# Fitting a nanobody to a BolA family protein

How can a few antibody loops grip a surface that mixes oily side chains, polar rings and exposed backbone? Nonpolar groups favor being covered, while polar groups that lose contact with water need new hydrogen-bond partners. A site on a BolA family transcriptional regulator poses both problems for the nanobody (VHH) examined here. All structures and outcomes below are a model's predictions, plausible but untested by experiment.

Target sequence: MSMRERIQTALGALEPQHLEVLDESHMHSRGLETHFKAVVVSPLFAGLNAVKRHQKVYATLGELMGQFHALALHTYTPEEWAEQGAAPDSPTCRGGSKHDH

Starting binder sequence: EVQLVESGGGLVQPGRSLTLSCAASGFTISNRITGWYRQAPGKQRELVAAIRLGFTHYADSVKGRFTISRDNAKNSIYLQMNSLRPEDTALYYCALLKELFWATRDEEYDYWGQGTQVTVSS

The predicted pose of the binder on its target:
Amino acid sequence: MSMRERIQTALGALEPQHLEVLDESHMHSRGLETHFKAVVVSPLFAGLNAVKRHQKVYATLGELMGQFHALALHTYTPEEWAEQGAAPDSPTCRGGSKHDH
Amino acid sequence: EVQLVESGGGLVQPGRSLTLSCAASGFTISNRITGWYRQAPGKQRELVAAIRLGFTHYADSVKGRFTISRDNAKNSIYLQMNSLRPEDTALYYCALLKELFWATRDEEYDYWGQGTQVTVSS
């Protein structure tokens, strides 16, 4: 099972309505399976600020956090995701849109 | 100017304890990943421990013996080193990544202290 698949499987515990795990290692000078980005849309984030959402993701990944070089997170509630969901990658729209850290 | 200043290194006997401190200035570290790395002569620099948002990760060689912690009010991180061994002899560095993501390899970190020497010997 690839590292991407392991991360994706572990994040299932957050009951996501949408989950995307990307292996971005090819965008860096280091080897394979080192850099990941996760977009996690979960009702379990309701009422949590970005810090607490990231803490919940880290706790969910547990020991996996030490098995790759880097992880960038984008976390949303389903309500937040619905506000942007129809056209997420329009350059004009994203120029003024909110973002998650 | 971001600066990281390590302190607390020294010569200690095997089995003893030592606490390292790293004070950051010019940048607030509270929600950033920070960590301790070490480099023994002739070896590559290696992760000892990392902390972000209360989540910690340790190298296998130090688990159960070392504890990383952070004091946000003092903008500082610490490394409590117990049951020290000769193999822990190294120059210990504090490191910071300003970006808001988790990282466990030295090439990902932006800022480094000058290091503090820890020597474990009889």

Residues are numbered sequentially along each chain, without an antibody numbering scheme. The binder's second recognition loop, CDR2, lies against a largely helical stretch of the target from V51 to G66. Its third, CDR3, shares that surface and extends over the target's loop residues F68 and H69 and strand residues H35, A70, L71 and A72. Each candidate makes one swap in the best design so far and is compared with it.

## CDR3 and the target's strands

Binder D106, in CDR3, has no lasting contact with the target. How would D106P, which trades a negative charge for a rigid ring, change the binder's engagement?

Result: Predicted engagement is about the same, and the starting design stays. Proline also finds no steady partner, which may explain the tolerance. Elsewhere, binder L53 moves its side-chain contact from target Q55 to H54, binder R52 loses its hydrogen bond to target H54, and binder F55 leaves target G62.

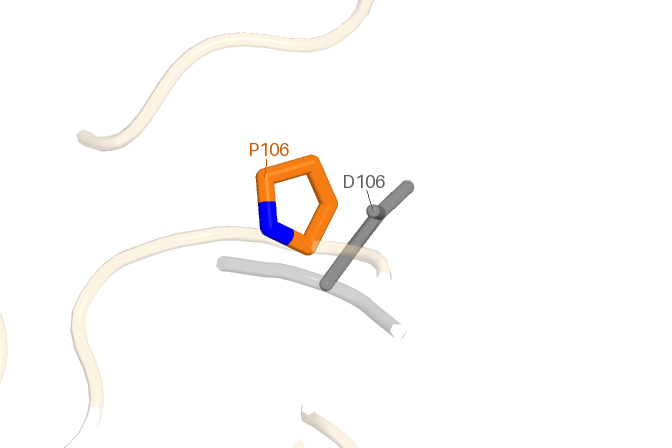
The D106P swap, old side chain gray and new one orange, with no target residue (blue in these close-ups) near enough to draw. In every panel, a dashed line is a polar contact in that particular model; the text counts only contacts that most of the models share.

Binder F101, also in CDR3, lays its ring over target A70 and A72. Does F101K improve binding, or is it a liability?

Result: It is a severe predicted liability and is dropped. The model cannot place this binder reliably. Alanines offer a low, nonpolar surface that probably suits a broad ring and gives lysine's charge nothing to pair with.

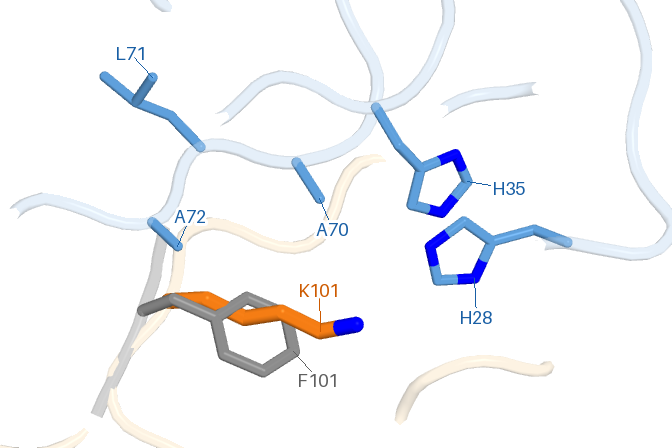
F101K laid onto the earlier design's pose, with target H28, H35, A70, L71 and A72.

## The helical face and the adjoining loop

In CDR2, binder L53 rests against target V51 and Q55 and has a backbone hydrogen bond to Q55. Gain, loss or no change from trimming it with L53A?

Result: A large predicted loss, so leucine stays. No dependable bound arrangement emerges. Alanine's methyl group is probably too short to reach across the helix surface that leucine covers.

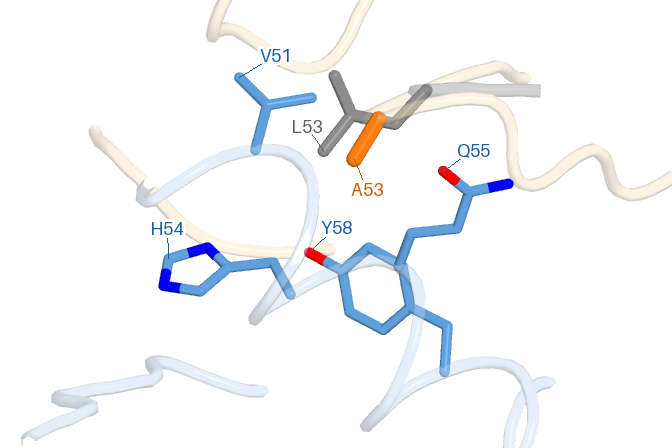
L53A beside target V51, H54, Q55 and Y58.

Binder T104, in CDR3, hydrogen-bonds to the backbone of target F68, and its own backbone pairs with that of target H69. Would T104I bind any differently from the best design so far?

Result: Yes, it is predicted to bind far more strongly, and T104I is carried forward. Isoleucine gives up the bond to F68 but keeps the backbone pairing and nestles against target G66, F68 and H69. Binder L53 also shifts its side-chain contact from target Q55 to H54. A compact nonpolar cover for this loop seems worth more than threonine's hydrogen bond.

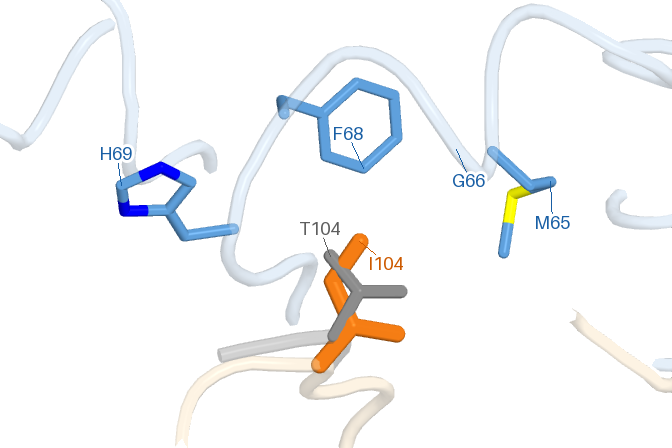
T104I with target M65, G66, F68 and H69.

## Across the strand and the helix

With I104 in place, binder F101 still covers target A70 and A72. Is the F101K variant predicted to be the better binder here?

Result: No, it is predicted to be far worse, and phenylalanine remains. Again the model finds no convincing way to seat the binder. The improved loop contact apparently cannot offset putting a charge on the alanine patch.

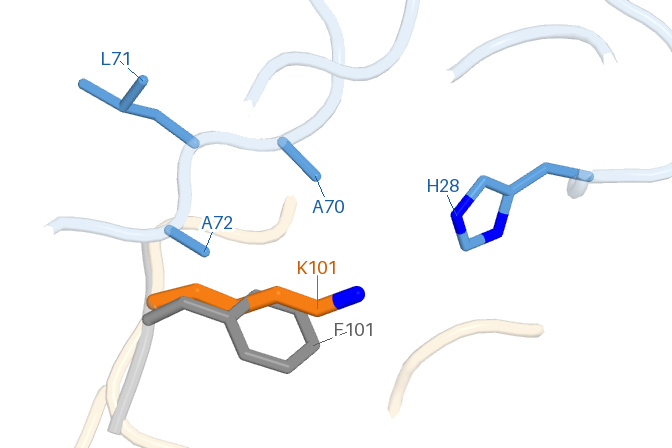
F101K overlaid on the earlier design's pose, near target H28, A70, L71 and A72.

Binder L53 now touches target V51 and H54, with its backbone bond to target Q55 intact. Could L53G, which removes the side chain, weaken the interaction?

Result: Yes, it is expected to weaken it greatly and is set aside. The binder's placement becomes uncertain. Glycine, like alanine, could in principle supply the backbone bond, so the missing side-chain reach is a likely cause, perhaps compounded by a floppier loop.

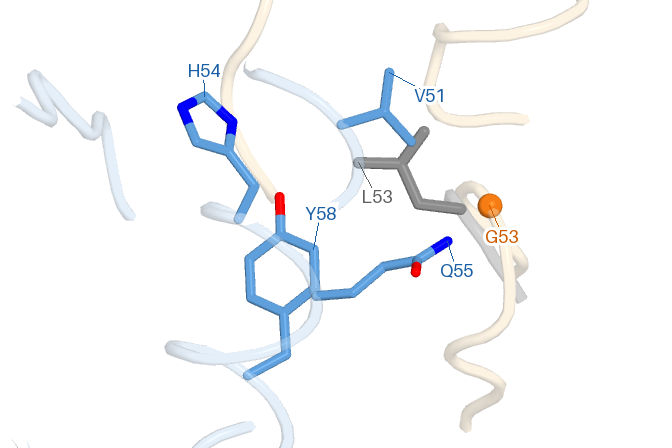
L53G with target V51, H54, Q55 and Y58.

Next door in CDR2, binder R52 hydrogen-bonds to target H54 and Y58 and lies against the Y58 ring. How would R52I change engagement with the target?

Result: It sharply weakens predicted engagement, so arginine is kept. Isoleucine still touches Y58 but loses the hydrogen bonds, and the binder shifts. Binder L100, F101 and W102 gain contacts with target H54, L71 and F68, respectively, without making up the loss. Arginine's polar tip probably helps set the binder's orientation.

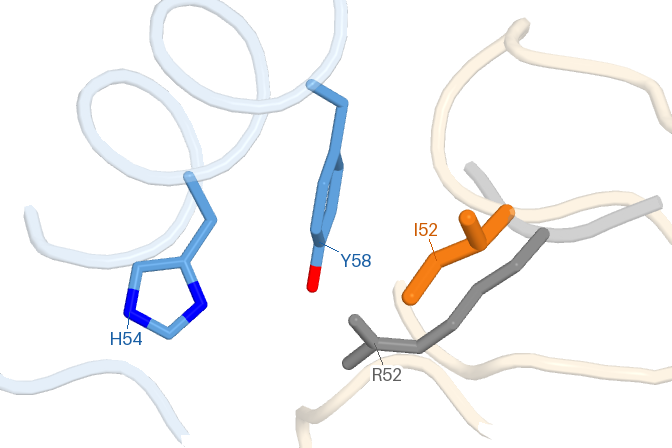
R52I next to target H54 and Y58.

## CDR1

Binder R32 sits in the first recognition loop, CDR1, and has no persistent partner on the target. Does R32H, bringing a shorter and mostly uncharged side chain, improve binding, or is it a liability?

Result: It improves predicted binding, and R32H joins T104I in the best design so far. Histidine makes no steady contact with the target either, so the contacts do not explain the gain.

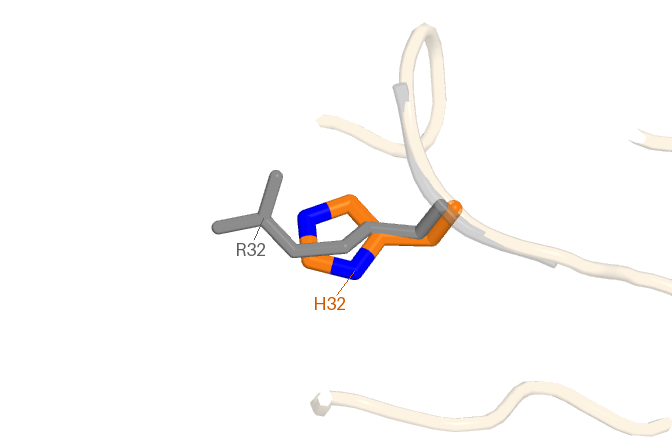
R32H, with no target residue close enough to be shown.

## CDR3 between helix and strand

Binder W102 leans on target Y58 and M65, hydrogen-bonds to the M65 backbone, and pairs its own backbone with that of target L71. Gain, loss or no change from W102M?

Result: A large computed loss, and the swap is discarded. The model settles on no trustworthy complex. Methionine is nonpolar but lacks tryptophan's broad ring system and its NH donor, which suggests that oiliness alone is insufficient here.

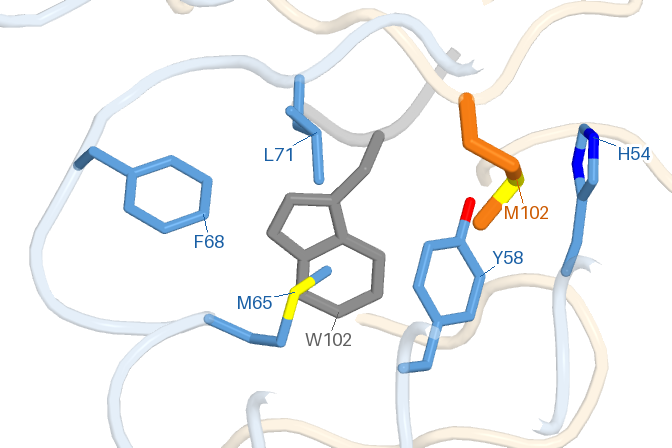
W102M laid onto the earlier design's pose, with target H54, Y58, M65, F68 and L71.

W102D puts a short, acidic side chain where the binder's tryptophan meets target Y58 and M65. Would this candidate bind any differently from the best design so far?

Result: Yes, far more weakly in the prediction, and it is not kept. Its position on the target is unresolved. Aspartate would cover little of this surface, and its charged form cannot donate a hydrogen bond to a backbone carbonyl.

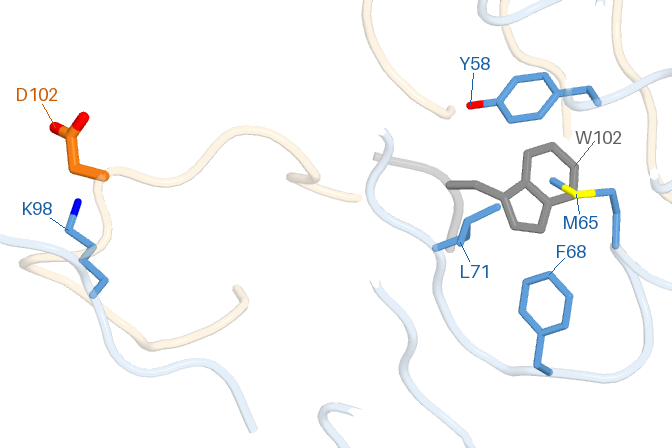
W102D overlaid on the earlier design's pose, with target Y58, M65, F68, L71 and K98.

W102F offers target Y58 and M65 a different aromatic ring in place of tryptophan's. Is this variant predicted to be the better binder?

Result: No, it is predicted to be far worse, with no reliable placement, and W102 stays. Phenylalanine is smaller and has no ring NH. Tryptophan's size, its hydrogen bond or both probably matter, though these swaps cannot separate the two.

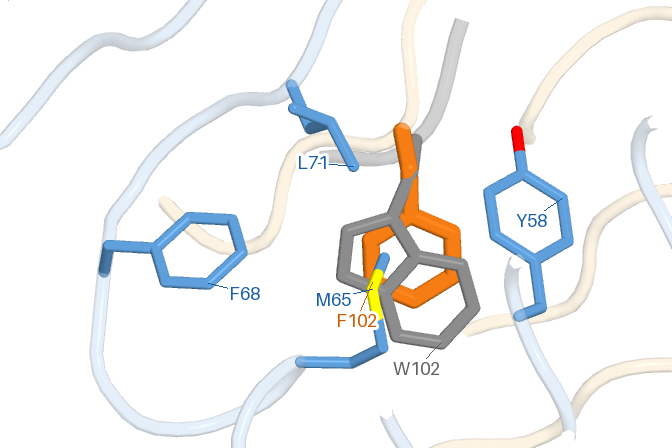
W102F among target Y58, M65, F68 and L71.

## Around target Y58 and H69

In the design carrying H32 and I104, binder R52 still hydrogen-bonds to target H54 and Y58 and rests on the latter. Could R52I weaken the interaction in this setting?

Result: Yes, the modelled interaction is much weaker, and arginine stays. Isoleucine retains only the nonpolar contact with Y58, and the binder moves again. This time binder N31, L53 and W102 pick up target V51, Y58 and F68, respectively. Added contacts seem a poor substitute for arginine's directional bonds.

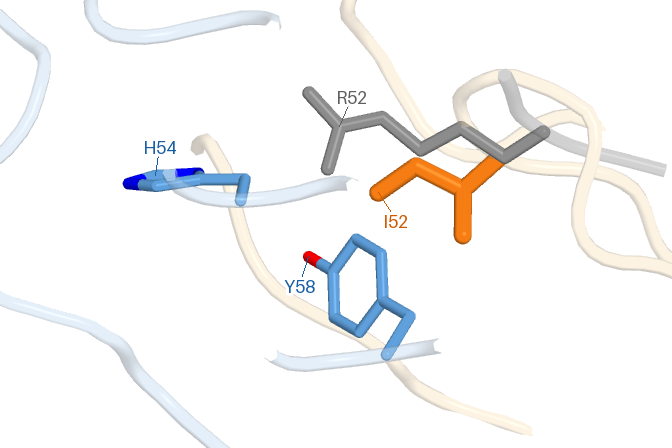
R52I in the H32 design, with target H54 and Y58.

Binder I104 fits against target G66, F68 and H69 and pairs with the H69 backbone. How would the much larger side chain of I104W change engagement?

Result: It greatly weakens predicted engagement, so isoleucine is retained. Yet tryptophan keeps those contacts and adds hydrogen bonds to the backbones of target M65 and F68. The contacts alone do not explain the loss, although strain from accommodating the bulky ring is one possibility.

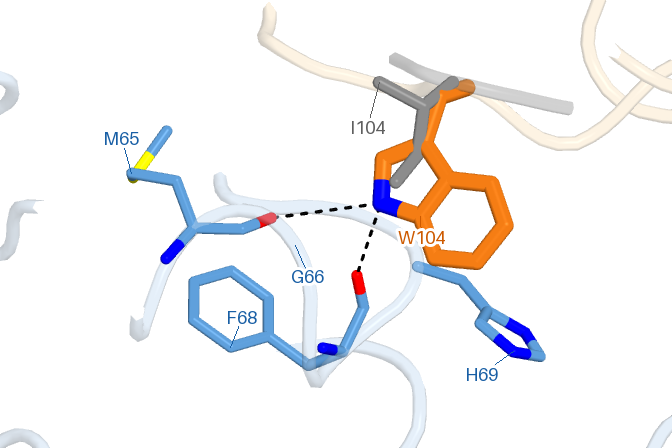
I104W beside target M65, G66, F68 and H69.

Binder L53 covers target V51 and H54 while its backbone bonds to target Q55. Does L53P improve binding, or is it a liability?

Result: It is a major predicted liability and goes no further. The model gives no clear bound structure. Proline curls back onto the backbone, so it probably lacks the necessary reach, and it also removes the backbone NH and may distort CDR2.

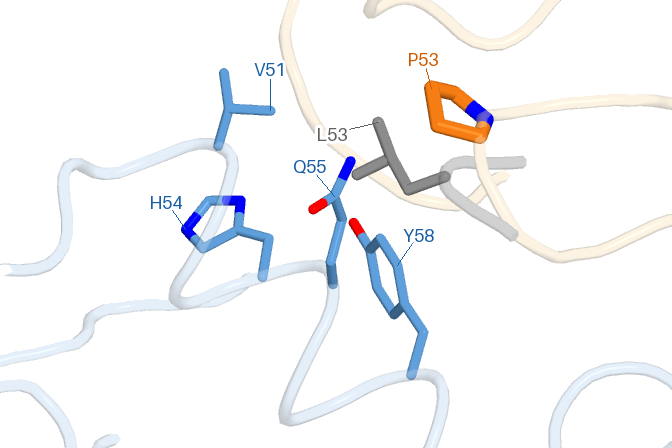
L53P near target V51, H54, Q55 and Y58.

At the same binder position, L53E sets an acidic side chain where leucine touches target V51 and H54. Gain, loss or no change?

Result: Essentially no predicted change, so leucine stays. Glutamate preserves those contacts and the backbone bond to target Q55, and adds hydrogen bonds to target H54 and Y58. Meanwhile, binder R52 loses its bond to H54 and its packing against Y58, and binder F55 leaves target G62. These gains and losses may cancel. Seen alongside alanine, glycine and proline, glutamate suggests that reach matters more here than being wholly nonpolar.

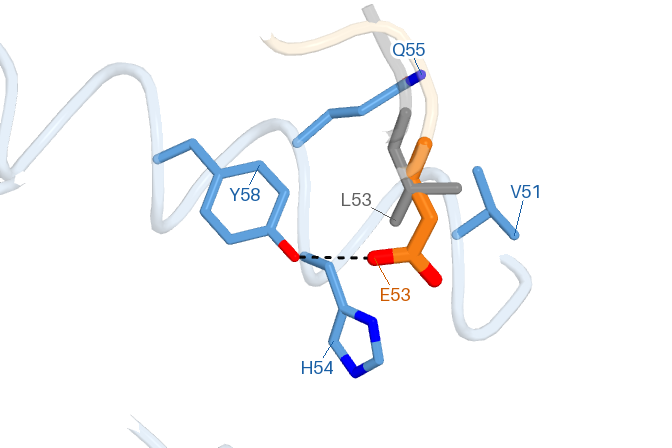
L53E with target V51, H54, Q55 and Y58.

## CDR3 beside target H35 and H69

Binder E108, further along CDR3, hydrogen-bonds to H35 on a target strand. Would E108L leave the binder holding the target any differently?

Result: Yes, it is predicted to bind more strongly, and E108L is carried forward. Leucine lies against H35 in place of the hydrogen bond. A histidine ring offers a flat face as well as polar nitrogens, and covering it may pay better than a bond for which water competes.

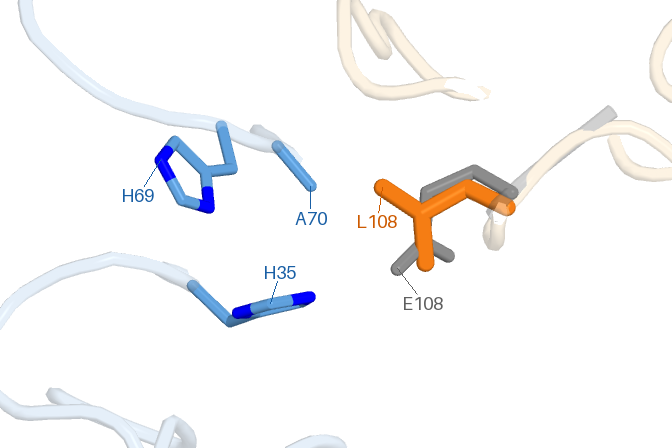
E108L near target H35, H69 and A70.

Binder I104 continues to touch target G66, F68 and H69, with its backbone paired to H69. Is the I104Y variant, with a hydroxyl-bearing ring, predicted to be the better binder here?

Result: No, it is predicted to be far worse and is dropped. The model cannot position it with confidence. Together with the tryptophan candidate, this suggests that the loop suits a compact, branched side chain better than a large aromatic one.

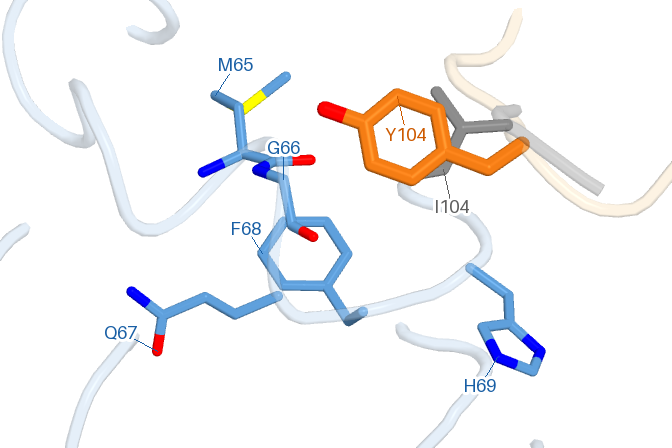
I104Y laid onto the earlier design's pose, with target M65, G66, Q67, F68 and H69.

## The whole interface

The best design overall carries R32H, T104I and E108L. It is predicted to bind far better than the start, and its interface is modelled with confidence.

Final binder sequence: EVQLVESGGGLVQPGRSLTLSCAASGFTISNHITGWYRQAPGKQRELVAAIRLGFTHYADSVKGRFTISRDNAKNSIYLQMNSLRPEDTALYYCALLKELFWAIRDELYDYWGQGTQVTVSS

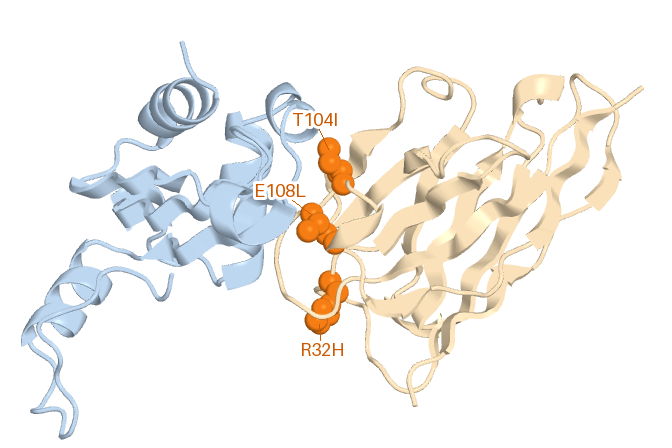
The final complex, with the target pale blue, the binder pale orange and the side chains that differ from the start as orange spheres.

On the target's helical face, the predictions favor arginine at binder position 52, hydrogen-bonded to target H54 and Y58. Binder position 53 appears to need enough length to reach target V51 and H54, which leucine and glutamate both provide. Binder F55 and H57 extend the contact toward target M65 and G66, and binder R105 touches target H69, though no candidate tests these three.

In CDR3, the predictions favor phenylalanine at 101 over target A70 and A72, and tryptophan at 102 against target Y58 and M65, with backbone pairing to target L71 and H69 from binder positions 102 and 104. They also favor medium-sized nonpolar side chains: isoleucine at 104 on the target's loop and leucine at 108 on target H35. Histidine at binder position 32 helps for reasons the contacts leave open.

The changes to avoid in the binder, by these predictions, are losing the polar tip at 52, shortening 53, placing lysine at 101, replacing the tryptophan at 102 and putting a bulky ring at 104.